The target was a ferrous iron transporter FeoA-like domain-containing protein.

Target sequence: MEKILSELKPKESGKVKKIYGEGMLHKRLLDMGIIKGAKIEVIKVAPLGDPIDIKVKGYHLSLRKEEAAQISIEVN

Starting nanobody, numbered sequentially along its chain: QVQLVESGGGLVQAGGSLRLSCAASGSTSGITITGWYRQAPGKQRELVAVIFITGKIKYADSVEGRSTISSDNAKNTVYLQLSSLKPEDTAVYYCNALKRSPDNIDEAYDYWGQGTQVTVSS

Every structure and every effect on binding described here came from computation, and none was measured in an experiment.

As a variant of the starting sequence, the Asp106→Asn mutant was predicted to be an about equally effective binder. In the binder's CDR3, Asp106 had hydrogen-bonded to target His26, and the asparagine lay against the same histidine with a backbone hydrogen bond. Elsewhere, binder Asn96 lost its hydrogen bond to target Lys57. The negative charge at 106 seemed dispensable, but the starting design remained the parent sequence.

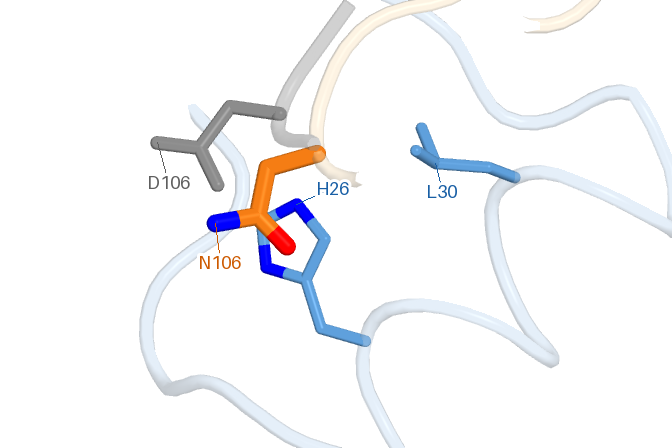
Asp106→Asn beside target His26 and Leu30, with the old side chain in gray, the new one in orange and target residues in blue. Dashes in these pictures mark polar contacts in a single prediction; the text follows the consensus of the predictions, so the two can differ.

With Thr32→Asp + Ile33→Leu, the predicted affinity of the binder for the target fell. Both CDR1 residues had only grazed the target, Thr32 at Asp31 and Ile33 around Met32 and Tyr59. Leucine stayed similarly peripheral, while the new aspartate put a negative charge near target Asp31. Repulsion between the two acids was a plausible cause, although neither mutation was tried alone.

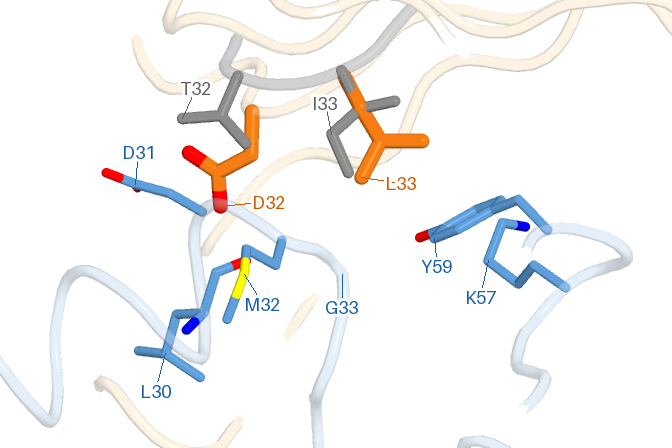
Thr32→Asp + Ile33→Leu, with target Asp31, Met32, Gly33, Lys57 and Tyr59.

Against the target, the Ile33→Tyr + Phe52→Met form performed worse in the predictions than the parent sequence. Phe52, in the binder's CDR2, had rested against target Met32 and Tyr59, a patch that binder Ile33 also brushed. The mutant could not be placed reliably, so its contacts were unknown. Added bulk at 33 or removal of the ring at 52 could each have disturbed the fit.

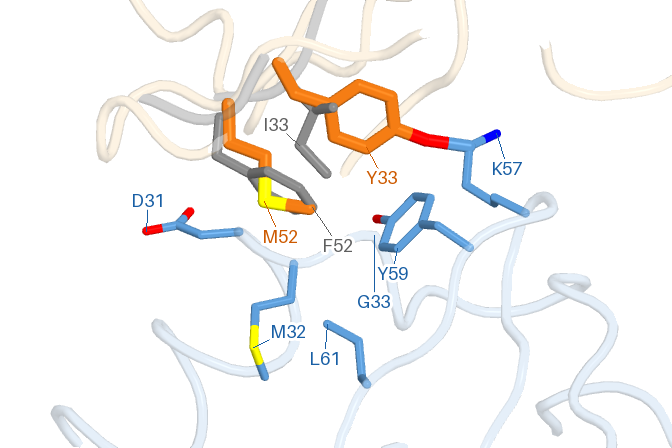
Ile33→Tyr + Phe52→Met, with target Asp31, Met32, Tyr59 and Leu61.

Benchmarked against the parent sequence, the Phe52→Val + Asn96→Tyr mutant ranked lower for predicted binding. Valine still reached target Met32 but gave up target Tyr59, and binder Ile53 settled against target Asp31. In CDR3, Tyr96 preserved the hydrogen bond to target Lys57 and added packing against it. The lost contact between aromatic rings was the more visible cost, though either mutation could have contributed.

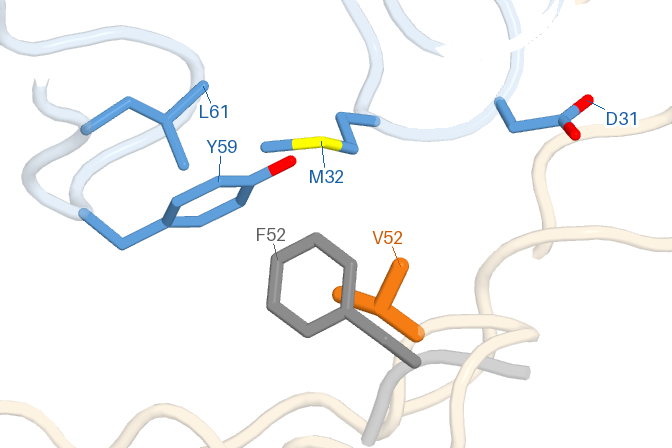
Phe52→Val, with target Asp31, Met32, Tyr59 and Leu61.

The Ile105→Asn mutant was predicted to be a stronger binder of the target and became the parent sequence. This CDR3 isoleucine had made only glancing contact with target His26 and Leu30, and the asparagine merely skimmed Leu30. A polar side chain may have suited the edge of the interface better, but the contacts did not explain the gain.

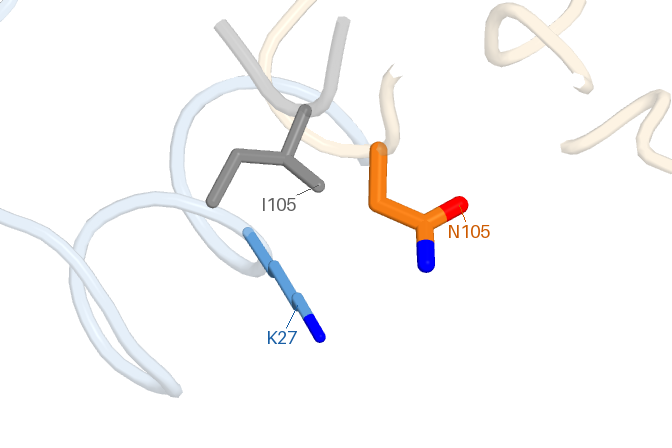
Ile105→Asn, with target Lys27.

With Asp106→Tyr, the computed affinity stayed about where it was, and the mutation was not kept. In this parent sequence, binder Asp106 leaned on target His26. The tyrosine held that contact, extended to target Glu22 and hydrogen-bonded to the backbone of target Gly23. Reaching farther along this part of the target apparently offered little.

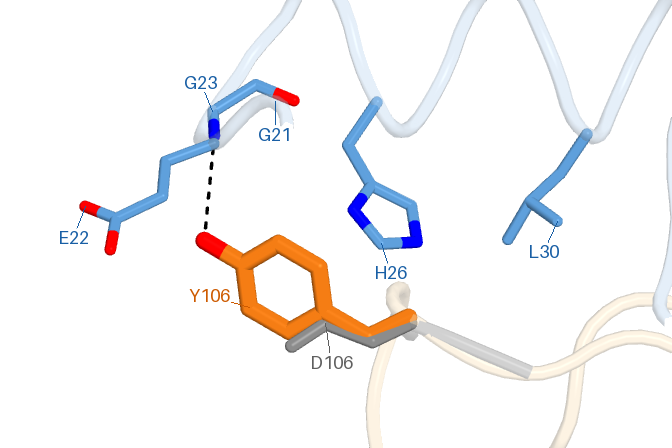
Asp106→Tyr, with target Glu22, Gly23, His26 and Leu30.

The Phe52→Tyr + Leu98→Glu form was predicted to perform far worse against the target than the parent sequence. Binder Phe52 had covered target Met32 and Tyr59, while Leu98 in CDR3 had sat against target Ile35. No dependable model of the mutant complex emerged. Both mutations brought polar groups to largely nonpolar contacts, where burying a charged glutamate would be especially costly, but their effects could not be separated.

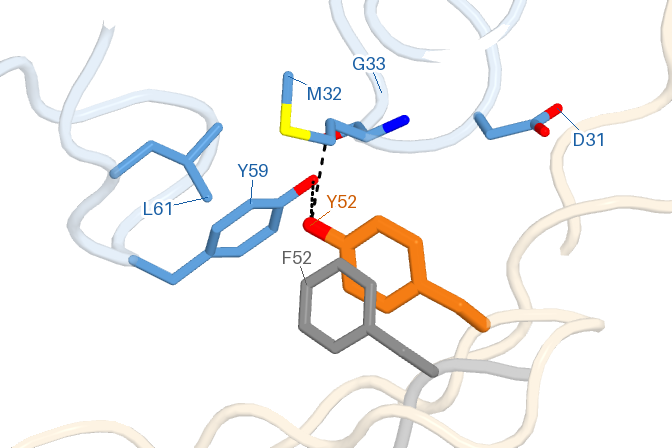
Phe52→Tyr, with target Asp31, Met32, Gly33, Tyr59 and Leu61.

Compared with the parent sequence, the Ile33→Val + Leu98→Gln mutant ranked lower for modelled binding. In the parent sequence, binder Ile33 now packed against target Asp31 and Met32, which the shorter valine scarcely reached. Gln98 still lay against target Ile35, though it offered a polar amide to a hydrocarbon side chain. Binder Arg100 and Asp106 also lost their packing against target Lys27 and His26, respectively. Poorer nonpolar contact at either mutated position could have accounted for the decline.

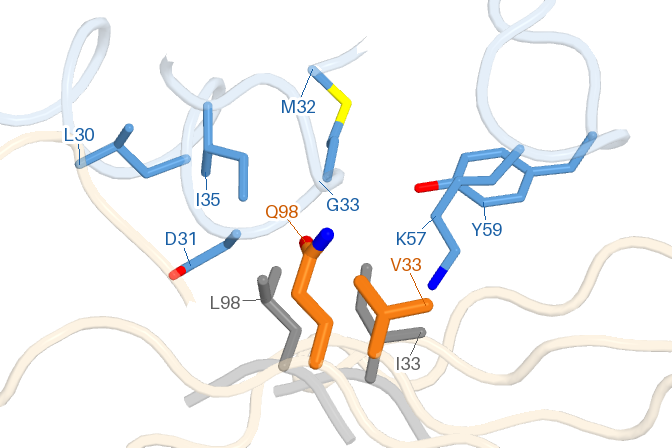
Ile33→Val + Leu98→Gln, with target Asp31, Met32, Gly33, Ile35 and Tyr59.

As a variant of the parent sequence, Ala108→Tyr was predicted to be a far stronger binder, and it was carried forward. The CDR3 alanine had hardly reached target Ile35. Tyrosine spread across target Leu30, Asp31 and Ile35 and hydrogen-bonded to Asp31, while binder Thr32 gained a hydrogen bond to that aspartate's backbone. The ring probably filled unused space over a nonpolar patch, with a hydroxyl suited to the neighboring acid. This apparently outweighed the packing lost by binder Leu98, Arg100 and Asp106 against target Ile35, Lys27 and His26, respectively.

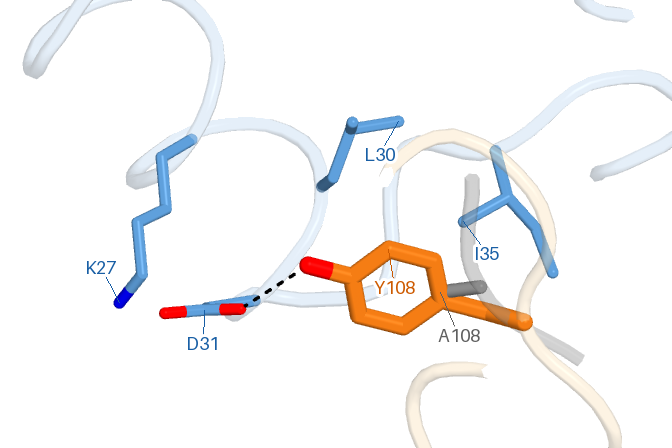
Ala108→Tyr, with target Lys27, Leu30, Asp31 and Ile35.

With Phe52→Leu, the binder's expected affinity for the target fell. Leucine retained contact with target Tyr59 but lost target Met32, and new packing between binder Ile53 and target Asp31 did not compensate. Because this mutation came alone, it suggested that hydrophobicity was not enough at 52, and that the size and flat shape of phenylalanine mattered.

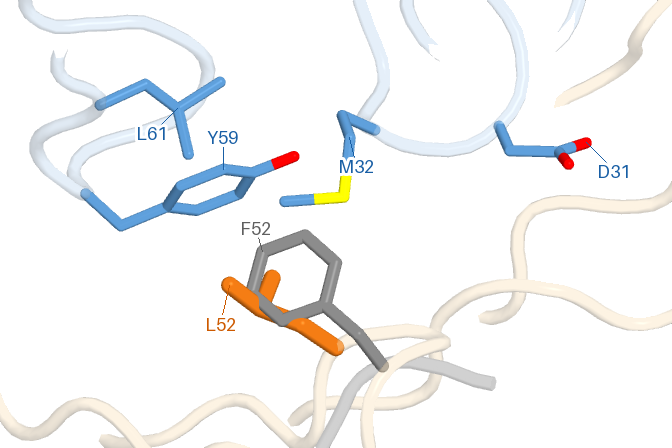
Phe52→Leu, with target Asp31, Met32, Tyr59 and Leu61.

Against the target, the Lys58→Phe + Leu98→Phe form was predicted to perform better than the parent sequence, and both mutations were kept. In CDR2, Phe58 lay against target Tyr59 and His60 as the lysine had, but without the hydrogen bond to the His60 backbone. Phe98 packed against target Gly33 and Ile35, where the leucine's contact had become marginal. Binder Ile33, Phe52 and Asp106 gained packing against target Tyr59, Leu61 and Leu30, respectively, while binder Asn96 lost its hydrogen bond to target Lys57. Broader nonpolar contact was a likely reason for the gain, though this mutant alone could not assign it to either ring.

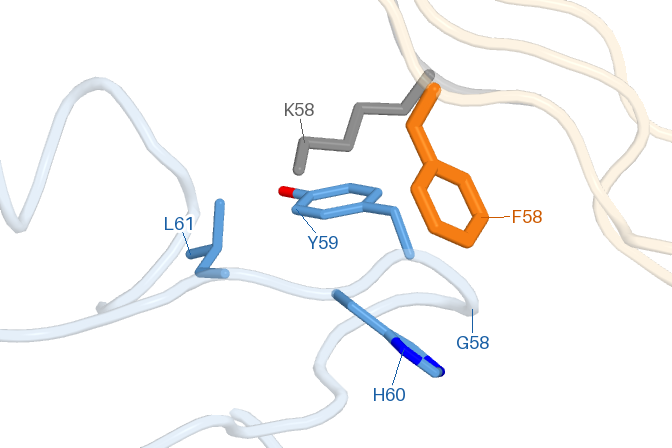
Lys58→Phe, with target Gly58, Tyr59, His60 and Leu61.

Benchmarked against the new parent sequence, the Phe58→Ile + Asp110→Trp mutant ranked about equally for predicted binding and was set aside. Ile58 kept target Tyr59 but lost target His60. In CDR3, Trp110 replaced a salt bridge to target Lys57 with packing against Lys57 and Tyr59. Binder Tyr37 and Trp112 also closed on that lysine, while binder Ile33 lost its packing with target Tyr59. Aromatic contact along the lysine's hydrocarbon stem may have offset the missing charge pair.

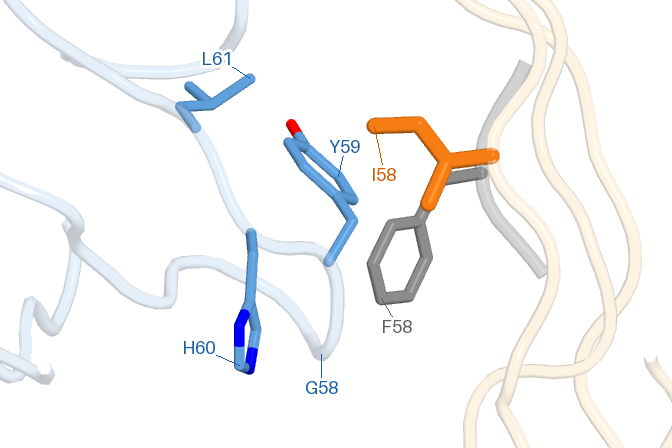
Phe58→Ile, with target Gly58, Tyr59, His60 and Leu61.

The Tyr108→Pro mutant was modelled as a weaker binder than the parent sequence. Proline made no consistent contact with the target, giving up the tyrosine's packing across Leu30, Asp31 and Ile35 and its hydrogen bond to Asp31. Binder Asp106 also lost its hold on target His26 and Leu30. Binder Arg100 gained packing against target Lys27, Leu30 and Asp31, but this seemed a poor substitute for the ring. Proline's restricted backbone may also have altered the loop.

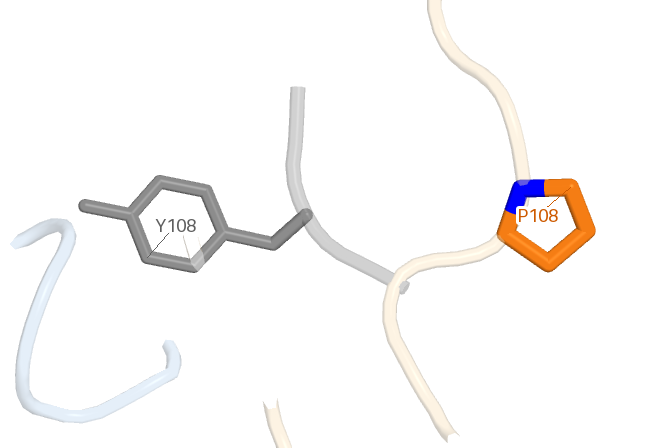
Tyr108→Pro, with the old binder laid onto the new pose and no target residue near enough to be drawn.

With Asn96→Ile, the predicted affinity fell sharply. Binder Asn96 had been only in light contact with target Lys57 in this parent sequence, and the mutant had no trustworthy placement, so the contacts did not explain so large a loss. A branched, nonpolar side chain may have fitted badly at the base of CDR3 or beside the lysine's charge.

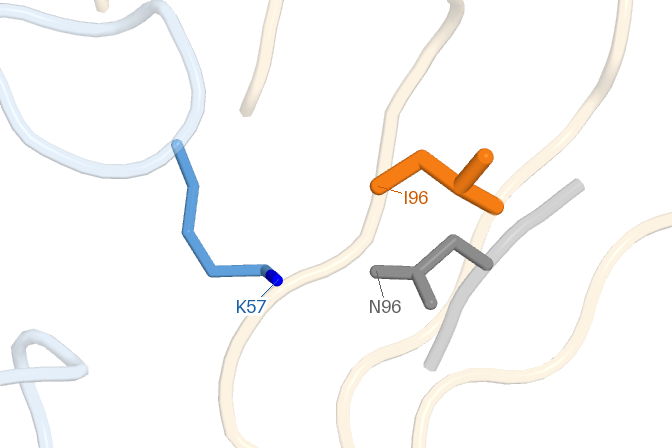
Asn96→Ile, with target Lys57.

The Phe58→Lys form, a reversion, performed on a par with the parent sequence in the predictions, and Phe58 stayed. Lysine lay against target Tyr59 and recovered its hydrogen bond to the backbone of target His60, in place of the ring's packing on that residue. Binder Ile33 and Phe52 lost their packing with target Tyr59 and Leu61, respectively. Since this mutant still carried Phe98, the earlier paired gain probably came mainly from Leu98→Phe.

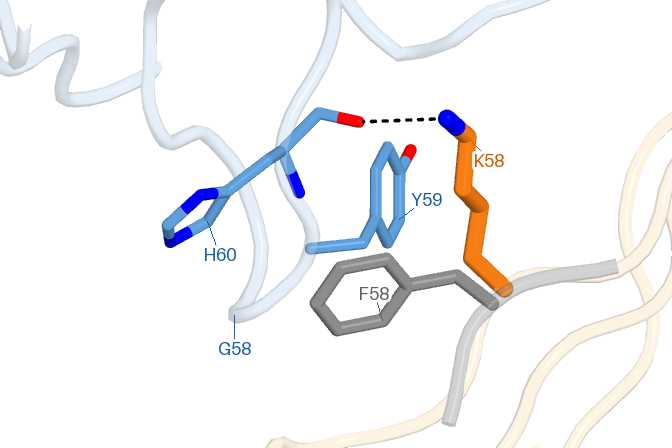
Phe58→Lys, with target Gly58, Tyr59 and His60.

Set against the parent sequence, the Ile33→Glu + Arg100→Tyr mutant ranked far lower for computed binding. Binder Ile33 had nestled against target Met32 and Tyr59, and Arg100 in CDR3 had formed a salt bridge with target Asp31, despite lying near the positive charge of target Lys27. The mutant's position on the target was uncertain. An acid at a nonpolar contact and the removal of Asp31's charge partner were both plausible causes.

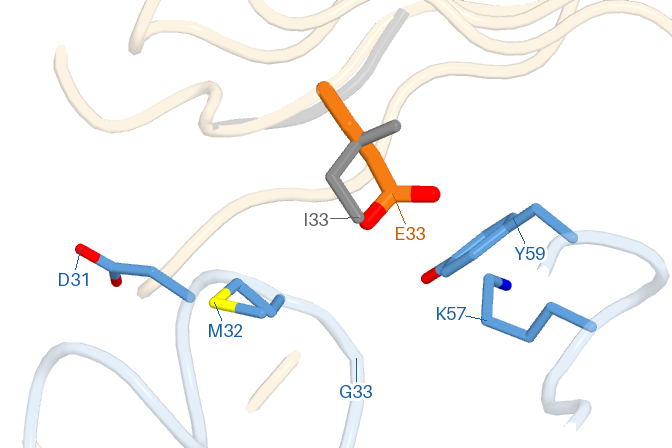
Ile33→Glu, with the mutant laid onto the earlier design's pose beside target Asp31, Met32, Lys57 and Tyr59.

As a variant of the parent sequence, Ile33→His + Arg100→Tyr was predicted to be a far weaker binder. It replaced the same nonpolar and salt-bridging side chains, and again the complex could not be modelled with confidence. Histidine is mostly uncharged, so a negative charge at 33 could not explain both results. The shared Arg100→Tyr was a reasonable suspect, but it was never isolated, and both replacements for Ile33 were polar.

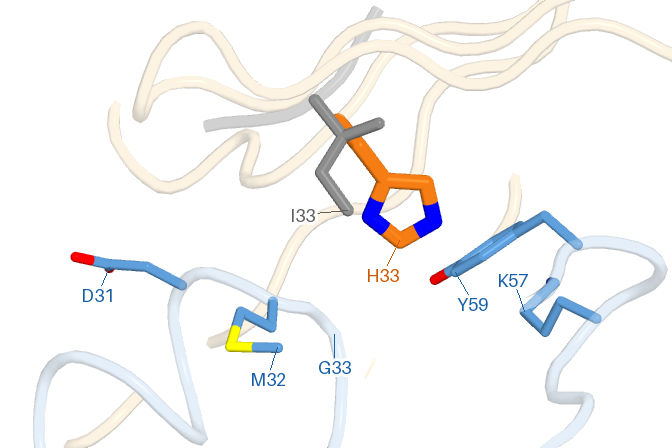
Ile33→His, with target Asp31, Met32, Gly33, Lys57 and Tyr59.

With Phe52→Thr, the modelled affinity fell. Binder Phe52 had spanned target Tyr59 and Leu61, whereas threonine packed only against target Met32. Binder Ile33 and Phe98 gained contact with target Lys57, while binder Phe58 and Asp106 lost their packing against target His60 and Leu30, respectively. As with leucine, a smaller side chain seemed unable to cover the surface that the ring had occupied.

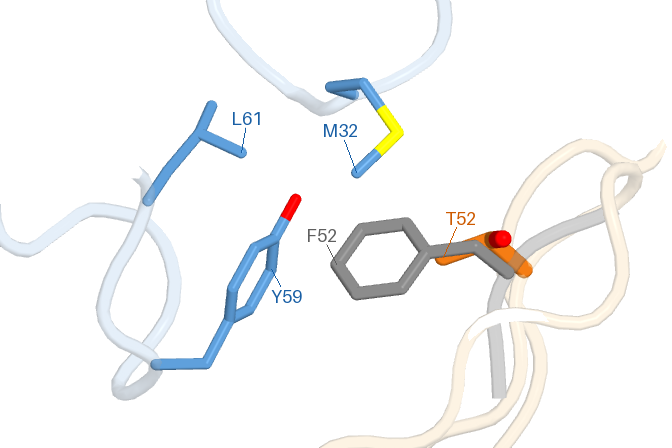
Phe52→Thr, with target Met32, Tyr59 and Leu61.

The best design carried Lys58→Phe + Leu98→Phe + Ile105→Asn + Ala108→Tyr. It was predicted to bind far better than the starting nanobody, and its interface was modelled with confidence.

Final sequence: QVQLVESGGGLVQAGGSLRLSCAASGSTSGITITGWYRQAPGKQRELVAVIFITGKIFYADSVEGRSTISSDNAKNTVYLQLSSLKPEDTAVYYCNAFKRSPDNNDEYYDYWGQGTQVTVSS

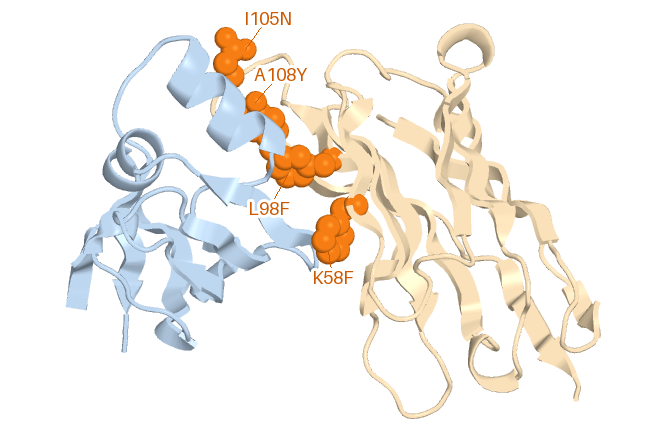
The whole final complex, with the target in pale blue, the binder in pale orange and the side chains that differ from the start as orange spheres.

The predictions favored aromatic side chains over two patches of the target. Around target Leu30, Asp31, Gly33 and Ile35, they favored binder Tyr108, which combined packing with a hydrogen bond, and probably Phe98. Around target Met32, Tyr59 and Leu61, they favored binder Phe52 alongside the nonpolar Ile33, although position 33 was never changed alone. Binder Leu47 and Val50 also lay against target Tyr59, and binder Tyr37 hydrogen-bonded to the backbone of target Lys57, but these three were not varied.

Among the binder's polar positions, the predictions favored asparagine at 96 and 105, for reasons the contacts left open, and were consistent with keeping Thr32 and Arg100 as partners for target Asp31. There was more latitude at binder positions 58 and 106, and apparently at 110. The changes to avoid, on these predictions, were a smaller side chain at 52, isoleucine at 96 and proline at 108. Paired mutations also argued, less firmly, against an acid at 32, polar residues at 33 or 98, and loss of the Arg100 salt bridge.